# Mutating a minibinder against ComEA

The target is competence protein ComEA from Thiohalophilus.

Target sequence: MKKLIQTLVLTLSMLSAGFAFAEPVNINSATAAELSANINGVGQKKAEAIIKYREEHGPFKQIEDLMKVQGVGPGIFAKNRENLKLASKQAALGHEE

Starting binder: SKELERLIAIRVLKILIIAVKDALRERKKSIEMDIGTLRNLEAQGREEDREVRRKLREQIRAKKANYDALAAHLDFLIAEYMEALNQ

Computed backbone of the complex, before any changes:
């Protein structure tokens, strides 16, 4: 039983490790290159659609609004949720911009 | 009992094998997408994207290593599953 529990814990740890590779991305300020590099499932065309959406509708007010962009559905959103943000840490710390 | 523990192990290992196979499939797709993104950025060759390209290359390398480790772990799970079946 102890060996099985150790195997289960190791396996769950390795399954969760995949979420550590993407850098957080600010969906309101990121370039098309940054969006396509850092959002899993988002290539050149979807990155351009995200930018067009935020230019037409204003900045995203919550990360869930990313799903309003054509081609970005619940699957892509769920994969990336923990790596999406609306503001940079520097802006959040009151650094001028 | 030991027989009950063996039957539980067979069931748990089978579930883990399925989950790991699914994870490997998804990680392979993620790597392939990153490679495509990198190729596109390299074709554009923009100086302002130089750090994005460098970080993406590092990310691809890290994802491949992670994929290989999980694939090796799948081999281990299959061996443990087969051992449990043979007892």
């Amino acid at each position: 039983m102890k060996k099985l529990i150790q195997t289960l814990v190791l396996t769950l740890s390795m399954l969760s490790a995949g979420f550590a590779f993407a850098e957080p991305v600010n969906i309101n300020s990121a370039t098309a290159a940054e969006l396509s590099a850092n959002i899993n499932g988002v290539g050149q065309k979807k990155a351009e659609a995200i930018i067009k959406y935020r230019e037409e509708h204003g900045p995203f007010k919550q990360i869930e609004d990313l799903m309003k962009v054509q081609g970005v559905g619940p699957g892509i959103f769920a994969k990336n949720r923990e790596n999406l943000k609306l503001a940079s840490k520097q802006a959040a710390l009151g650094h001028e911009e | 009992s030991k027989e009950l523990e063996r039957l539980i192990a067979i069931r748990v290992l089978k579930i883990l094998i399925i989950a790991v196979k699914d994870a490997l499939r998804e990680r392979k797709k993620s790597i392939e997408m990153d490679i495509g993104t990198l190729r596109n950025l390299e074709a554009q060759g923009r100086e302002e994207d130089r750090e994005v390209r460098r970080k993406l290359r590092e990310q691809i390398r890290a994802k491949k290593a992670n994929y290989d480790a999980l694939a090796a772990h799948l081999d281990f799970l299959i061996a443990e599953y087969m051992e449990a079946l043979n007892q």

Every structure and binding outcome here is computed, and none has been measured.

## Step 1

Set Ala9Glu/Thr37Val against the starting binder, our first reference, and the two are predicted to bind about the same. Glu9 still rests on target Leu4, and Val37 on target Ser36. Valine has threonine's shape without its hydroxyl, which seems dispensable in this pose. The reference stands.

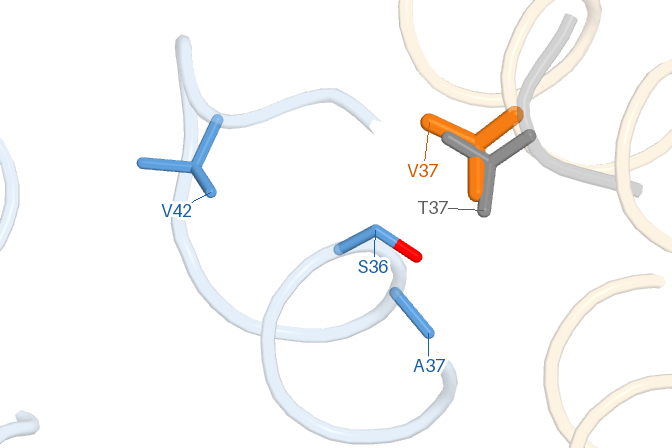
Thr37Val near target Ser36, Ala37 and Val42, with the old side chain gray, the new one orange and target residues blue. Each close-up shows one of several predicted models, with close polar atoms joined by dashes; only those that persist from model to model count as bonds in the text.

## Step 2

My read on Leu16Thr/Ala62Leu is that predicted affinity hardly changes. The smaller Thr16 still reaches target Leu8 and Thr11, while the larger Leu62 stays on target Phe21. Binder Val12 and Leu70 gain contacts and Ala9 loses one, apparently an even trade. Neither mutation is kept.

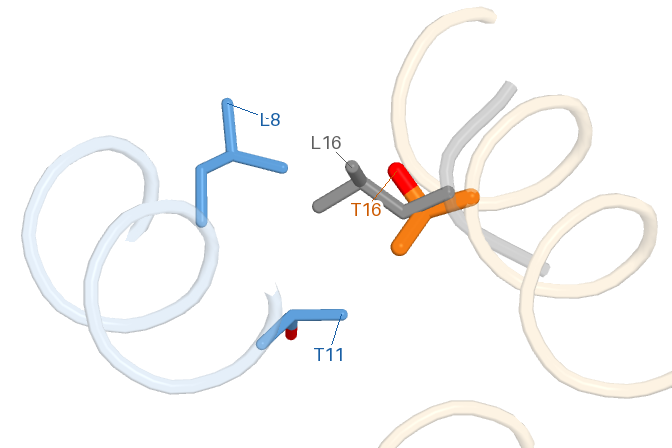
Leu16Thr beside target Leu8 and Thr11.

## Step 3

In the Glu5Ile/Leu13Met variant, modelled recognition of the target roughly equals that of the reference. Ile5 only grazes target Met1, where glutamate packed, and the flexible Met13 moves from target Leu4 to Thr7. This end of the binder's first helix seems to tolerate some rearrangement. The reference is unchanged.

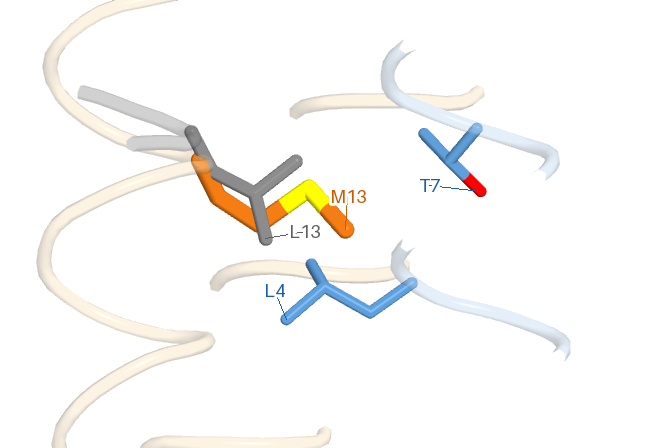
Leu13Met with target Leu4 and Thr7.

## Step 4

Leu16Asp/Ala19Leu/Arg27Phe/Lys63Arg is predicted to weaken binding. Asp16 hydrogen-bonds to target Thr11 but gives up target Leu8, bringing charge to a greasy surface. Phe27 packs against target Gly18 and Phe19, replacing arginine's hydrogen bonds to the backbone of target Met14 and Leu15. Leu19 finds no lasting partner, and binder positions 62, 63 and 66 loosen their hold on target Phe21. Any of these could contribute, and all four mutations are dropped.

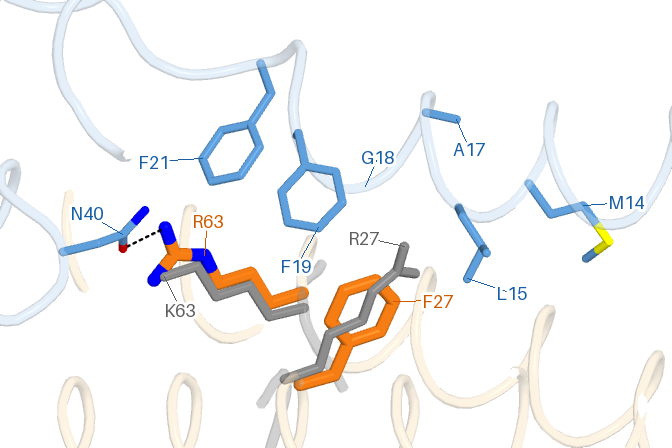
Arg27Phe and Lys63Arg near target Met14, Leu15, Gly18, Phe19 and Phe21.

## Step 5

The binder with Glu5Ala/Asn40Thr/Lys55Tyr/Glu80Ser should, by prediction, bind less avidly than the reference. Lys55's salt bridge to target Glu23 disappears, as do Glu80's to target Lys3 and Asn40's hydrogen bond to target Gln44. Ala5 scarcely reaches target Met1. Losing polar pairs without replacing them is the likely cost, so the reference stays.

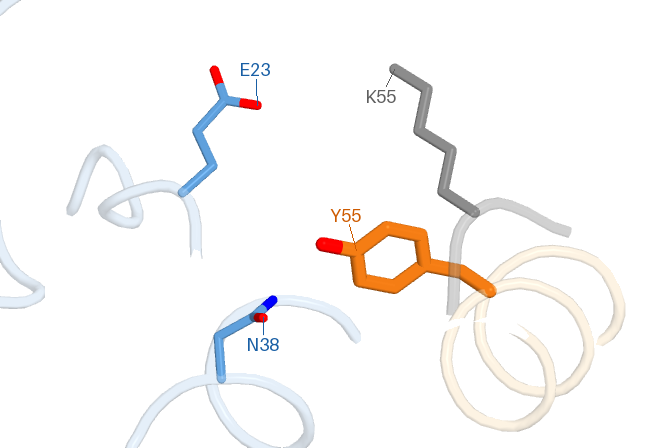
Lys55Tyr with target Glu23 and Asn38.

## Step 6

Asp49Tyr/Val52Leu/Gln59Asp/Tyr81Arg, applied to this binder, yields a far tighter predicted complex. The pose shifts. Binder positions 49 and 52 leave target Ala33 for a hydrophobic patch: Tyr49 covers target Met67 and Pro74, and Leu52 meets both, plus Phe77 and Ala78. Asp59 trades glutamine's contacts with target Phe21 and Ala37 for a salt bridge to target Arg81. Binder Asp34 joins that bridge, and binder Thr37 hydrogen-bonds to target Glu64.

The binder's own Arg81 makes no stable contact. Buried nonpolar surface alongside paired charges plausibly explains the gain, though no single mutation can take the credit. This variant becomes the reference.

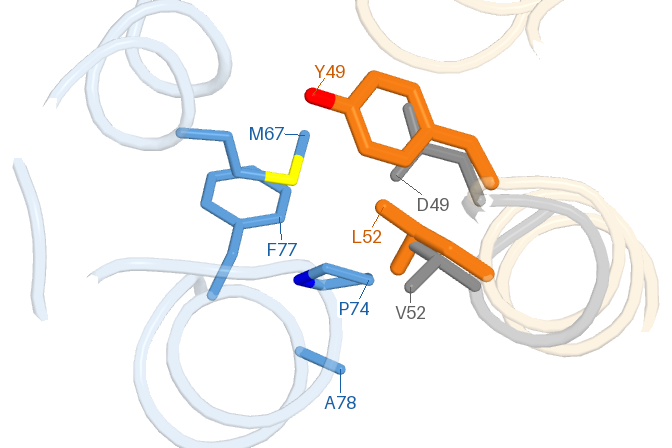
Val52Leu and Asp49Tyr with target Met67, Pro74, Phe77 and Ala78, the old binder laid onto the new pose.

## Step 7

Compare Tyr49Asp/Ala69Asn with the new reference, and the variant is predicted to bind far more weakly. Asp49 loses target Met67 and Pro74, the pose moves, and the binder's links from Asp34 and Thr37 break. Asn69, like alanine, only brushes target Met14. This suggests that the tyrosine ring helps anchor the pose, and we retain it.

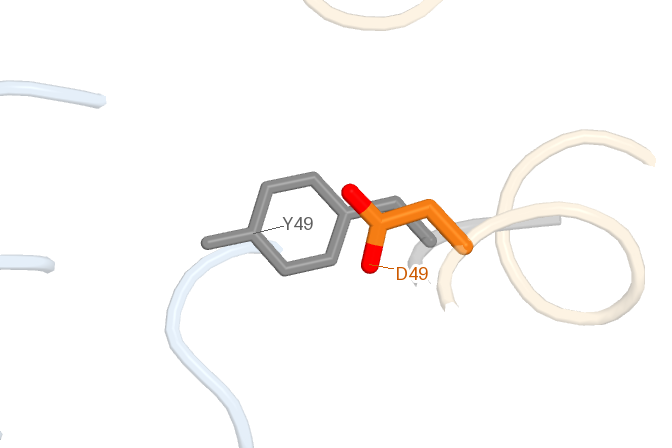
Tyr49Asp, with the old binder laid onto the new pose and no target residue close enough to draw.

## Step 8

I read Leu56Phe/Leu70Val as a large loss in predicted affinity. Phe56 keeps leucine's contact with target Arg81 and adds target Phe77, whereas the shorter Val70 nearly loses target Met14. The ring may crowd its site, or valine may leave a gap; the pair cannot tell us which. Both leucines stay.

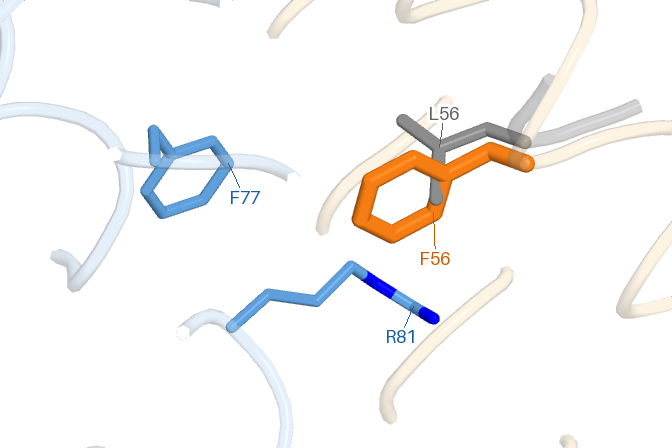
Leu56Phe beside target Phe77 and Arg81.

## Step 9

With Gly36Arg/Leu52Val/Asp68Tyr/Ala71Lys, computed recognition is poorer than in the reference. Val52 holds target Pro74 and Phe77 but falls short of Met67 and Ala78, and binder Thr37 loses its hydrogen bond to target Glu64. The other three new side chains make no lasting contact. An underfilled patch is a reasonable explanation, and the variant is set aside.

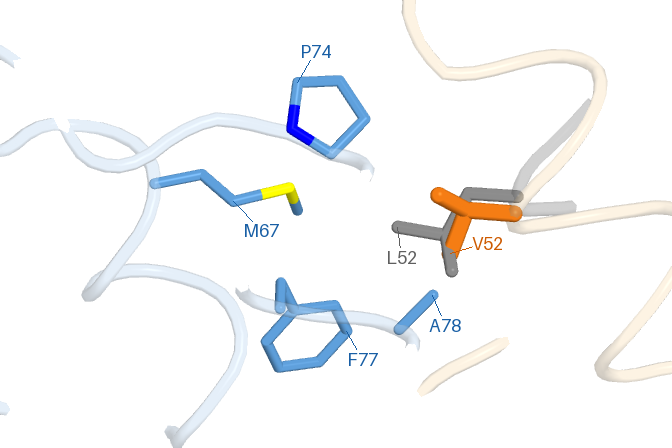
Leu52Val against target Met67, Pro74, Phe77 and Ala78.

## Step 10

Leu16Ile/Val20Ile weakens binding in the model. Ile16 touches the same target Leu8 and Thr11, while Ile20 switches from target Leu15 to Thr11. These small changes do not clearly explain the loss. The reference remains.

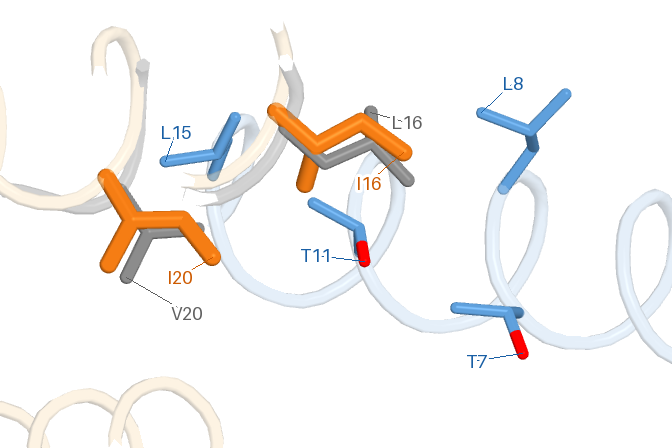
Leu16Ile and Val20Ile along target Thr7, Leu8, Thr11 and Leu15.

## Step 11

The binder carrying Ala9Gly/Asp34Leu/Phe76Ser/Glu80Gln is expected to bind much less avidly than the reference. Leu34 cannot make aspartate's salt bridge to target Arg81, and Gln80 swaps the bridge to target Lys3 for a hydrogen bond to target Thr7. Gly9 and Ser76 offer little packing, and glycine tends to destabilize helices. The pose shifts and binder Thr37 loses its partners. The missing charges probably matter, and nothing is carried forward.

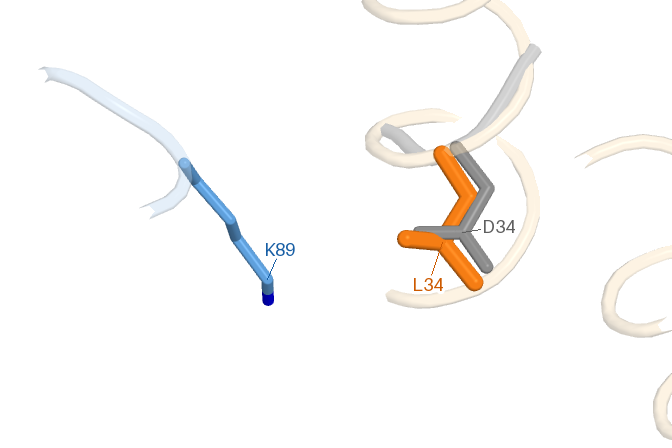
Asp34Leu with target Lys89, the old binder laid onto the new pose.

## Step 12

Applying Leu52Ile/Leu77Tyr yields a far looser predicted binder. Ile52, branched close to the backbone, keeps target Phe77 and Ala78 but misses Met67 and Pro74. Tyr77 packs and hydrogen-bonds around target Thr7 and Thr11, where leucine made only glancing contact, yet binder Glu5, Ala9 and Val12 come away from the target's N-terminus. The new contacts seem to displace useful ones, so we keep the reference.

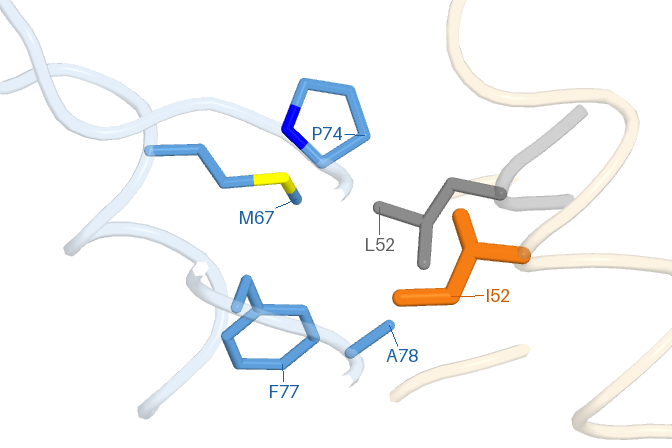
Leu52Ile with target Met67, Pro74, Phe77 and Ala78.

## Step 13

Val20Ala/Glu83Trp and the reference are predicted to bind about equally. Ala20 largely withdraws from target Leu15, and Trp83, like the glutamate before it, has no regular partner. Valine's contact therefore appears to contribute little. The reference holds.

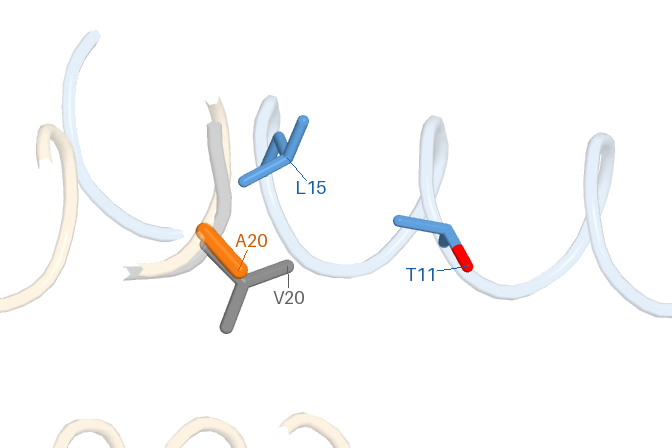
Val20Ala near target Thr11 and Leu15.

## Step 14

For Leu13Phe/Leu41Phe/Leu52Ile/Leu70Gly, my read is a steep fall in predicted affinity. Phe13 adds target Thr7, and Phe41 extends from target Glu64 to Met67 and Phe77. However, Ile52 loses target Ala78, Gly70 has no side chain to cover target Met14, and binder Thr37 loses target Glu64 and Phe77. Extra aromatic surface apparently cannot make up for this, and the variant is dropped.

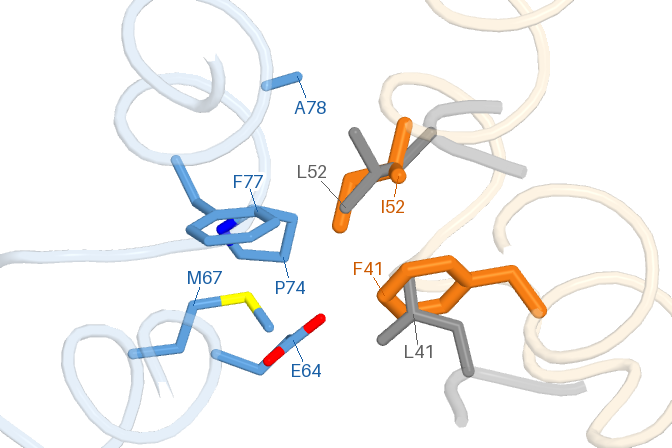
Leu52Ile and Leu41Phe among target Glu64, Met67, Pro74, Phe77 and Ala78.

## Step 15

In the Glu5Ala/Val12Trp/Leu13Ile/Leu16Tyr variant, predicted recognition falls below that of the reference. Tyr16 adds target Leu12 to its contacts and Ile13 stays on target Leu4, but Trp12 leaves that leucine and Ala5 hardly meets target Met1. Bulky rings may fit poorly between these closely packed helices. None of the four is kept.

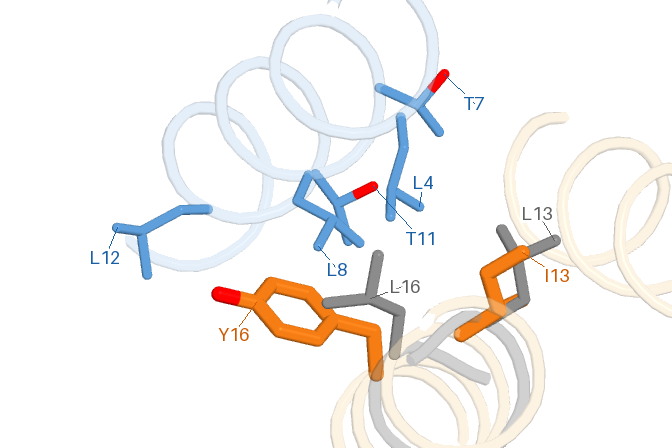
Leu16Tyr and Leu13Ile along target Leu4, Thr7, Leu8, Thr11 and Leu12.

## Step 16

Glu5Ile/Ala9Tyr/Val20Lys/Asp34Trp greatly weakens predicted binding. The model cannot place this binder reliably, so its new contacts are unknown. Trp34 removes the charge that paired with target Arg81, while Tyr9 and Lys20 introduce bulk and charge where small nonpolar residues met target Leu4 and Leu15. These are possible causes only. The reference is retained.

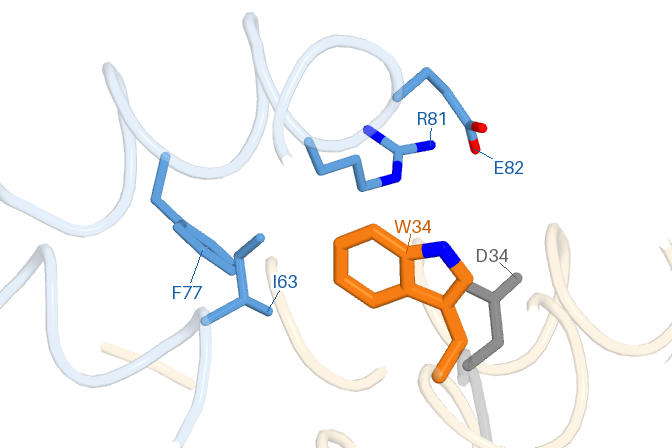
Asp34Trp near target Ile63, Phe77, Arg81 and Glu82.

## Step 17

The binder with Arg27Ile/Thr37Ile is expected to bind more avidly than the reference. Ile37 gives up threonine's hydrogen bond to target Glu64, but still packs on Glu64 and Phe77 and now reaches target Ile63. Ile27 abandons arginine's hydrogen bonds to the target backbone and finds no new partner. Binder Ser30, Met33 and Lys55 gain contacts with target Glu82, Arg81 and Ala78, respectively.

Better nonpolar filling at position 37 is a plausible reason, although the two mutations are not separated. Valine there in step 1 faced a different surface. This variant becomes the reference.

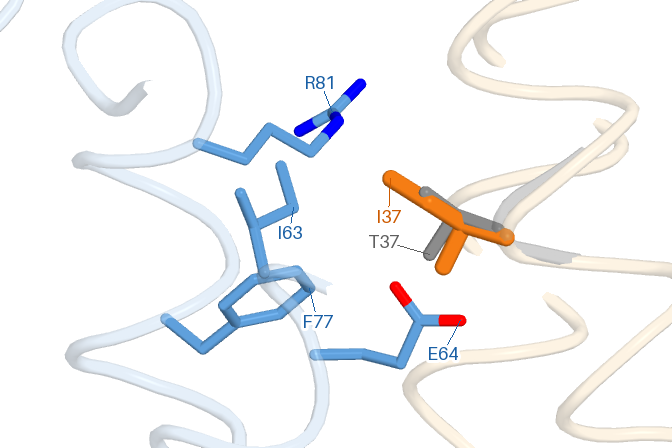
Thr37Ile with target Ile63, Glu64, Phe77 and Arg81.

## Step 18

Ala19Val/Asn40Asp, applied to this binder, yields a looser predicted complex. Asn40 hydrogen-bonds to target Gln62 and Glu64; Asp40 loses both bonds and sets a negative charge beside that glutamate. Val19, like alanine, only skims target Leu15, so repulsion is the likelier cause. Neither mutation is adopted.

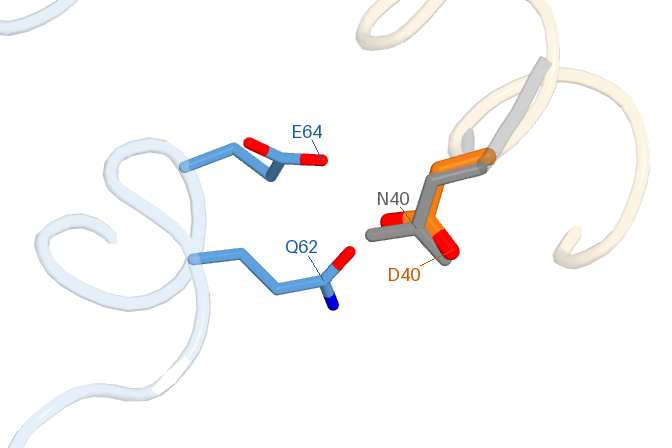
Asn40Asp beside target Gln62 and Glu64.

## What this target wants from a binder

The best design is the step 17 variant, Arg27Ile/Thr37Ile/Asp49Tyr/Val52Leu/Gln59Asp/Tyr81Arg relative to the start. It has a confidently modelled interface and is predicted to bind far better than the starting binder.

Final binder: SKELERLIAIRVLKILIIAVKDALREIKKSIEMDIGILRNLEAQGREEYRELRRKLREDIRAKKANYDALAAHLDFLIAERMEALNQ

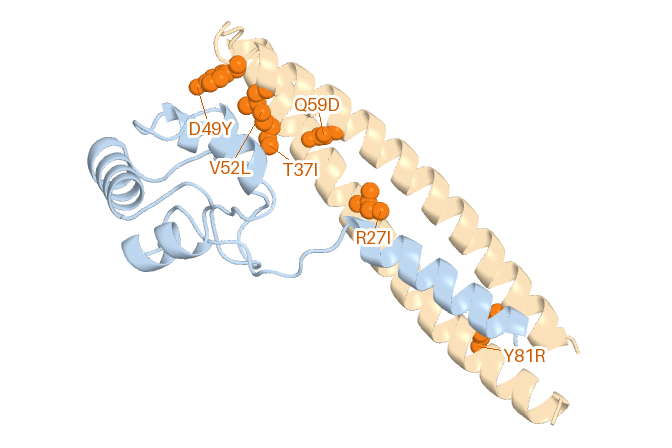
The final complex, with the target pale blue, the binder pale orange and side chains that differ from the start as orange spheres.

The predictions favor nonpolar side chains over target Ile63, Met67, Pro74, Phe77 and Ala78: isoleucine at binder position 37, tyrosine at 49 and leucine at 52. Beside them, they favor aspartates at 34 and 59 and leucine at 56 around target Arg81, with a neutral hydrogen-bond donor, Asn40, facing target Gln62 and Glu64.

Along the target's N-terminal helix, they favor modest aliphatic residues at binder positions 12, 13 and 16, leucine at 70 against target Met14, and glutamate at 80 opposite target Lys3. Binder His73, never varied, hydrogen-bonds to target Thr11.

Since mutations always come in groups, these assignments are inferences. The predictions argue against valine or isoleucine at 52, shrinking Leu70, removing the charge at 34, placing an acid beside target Glu64, and adding large rings merely to gain contact.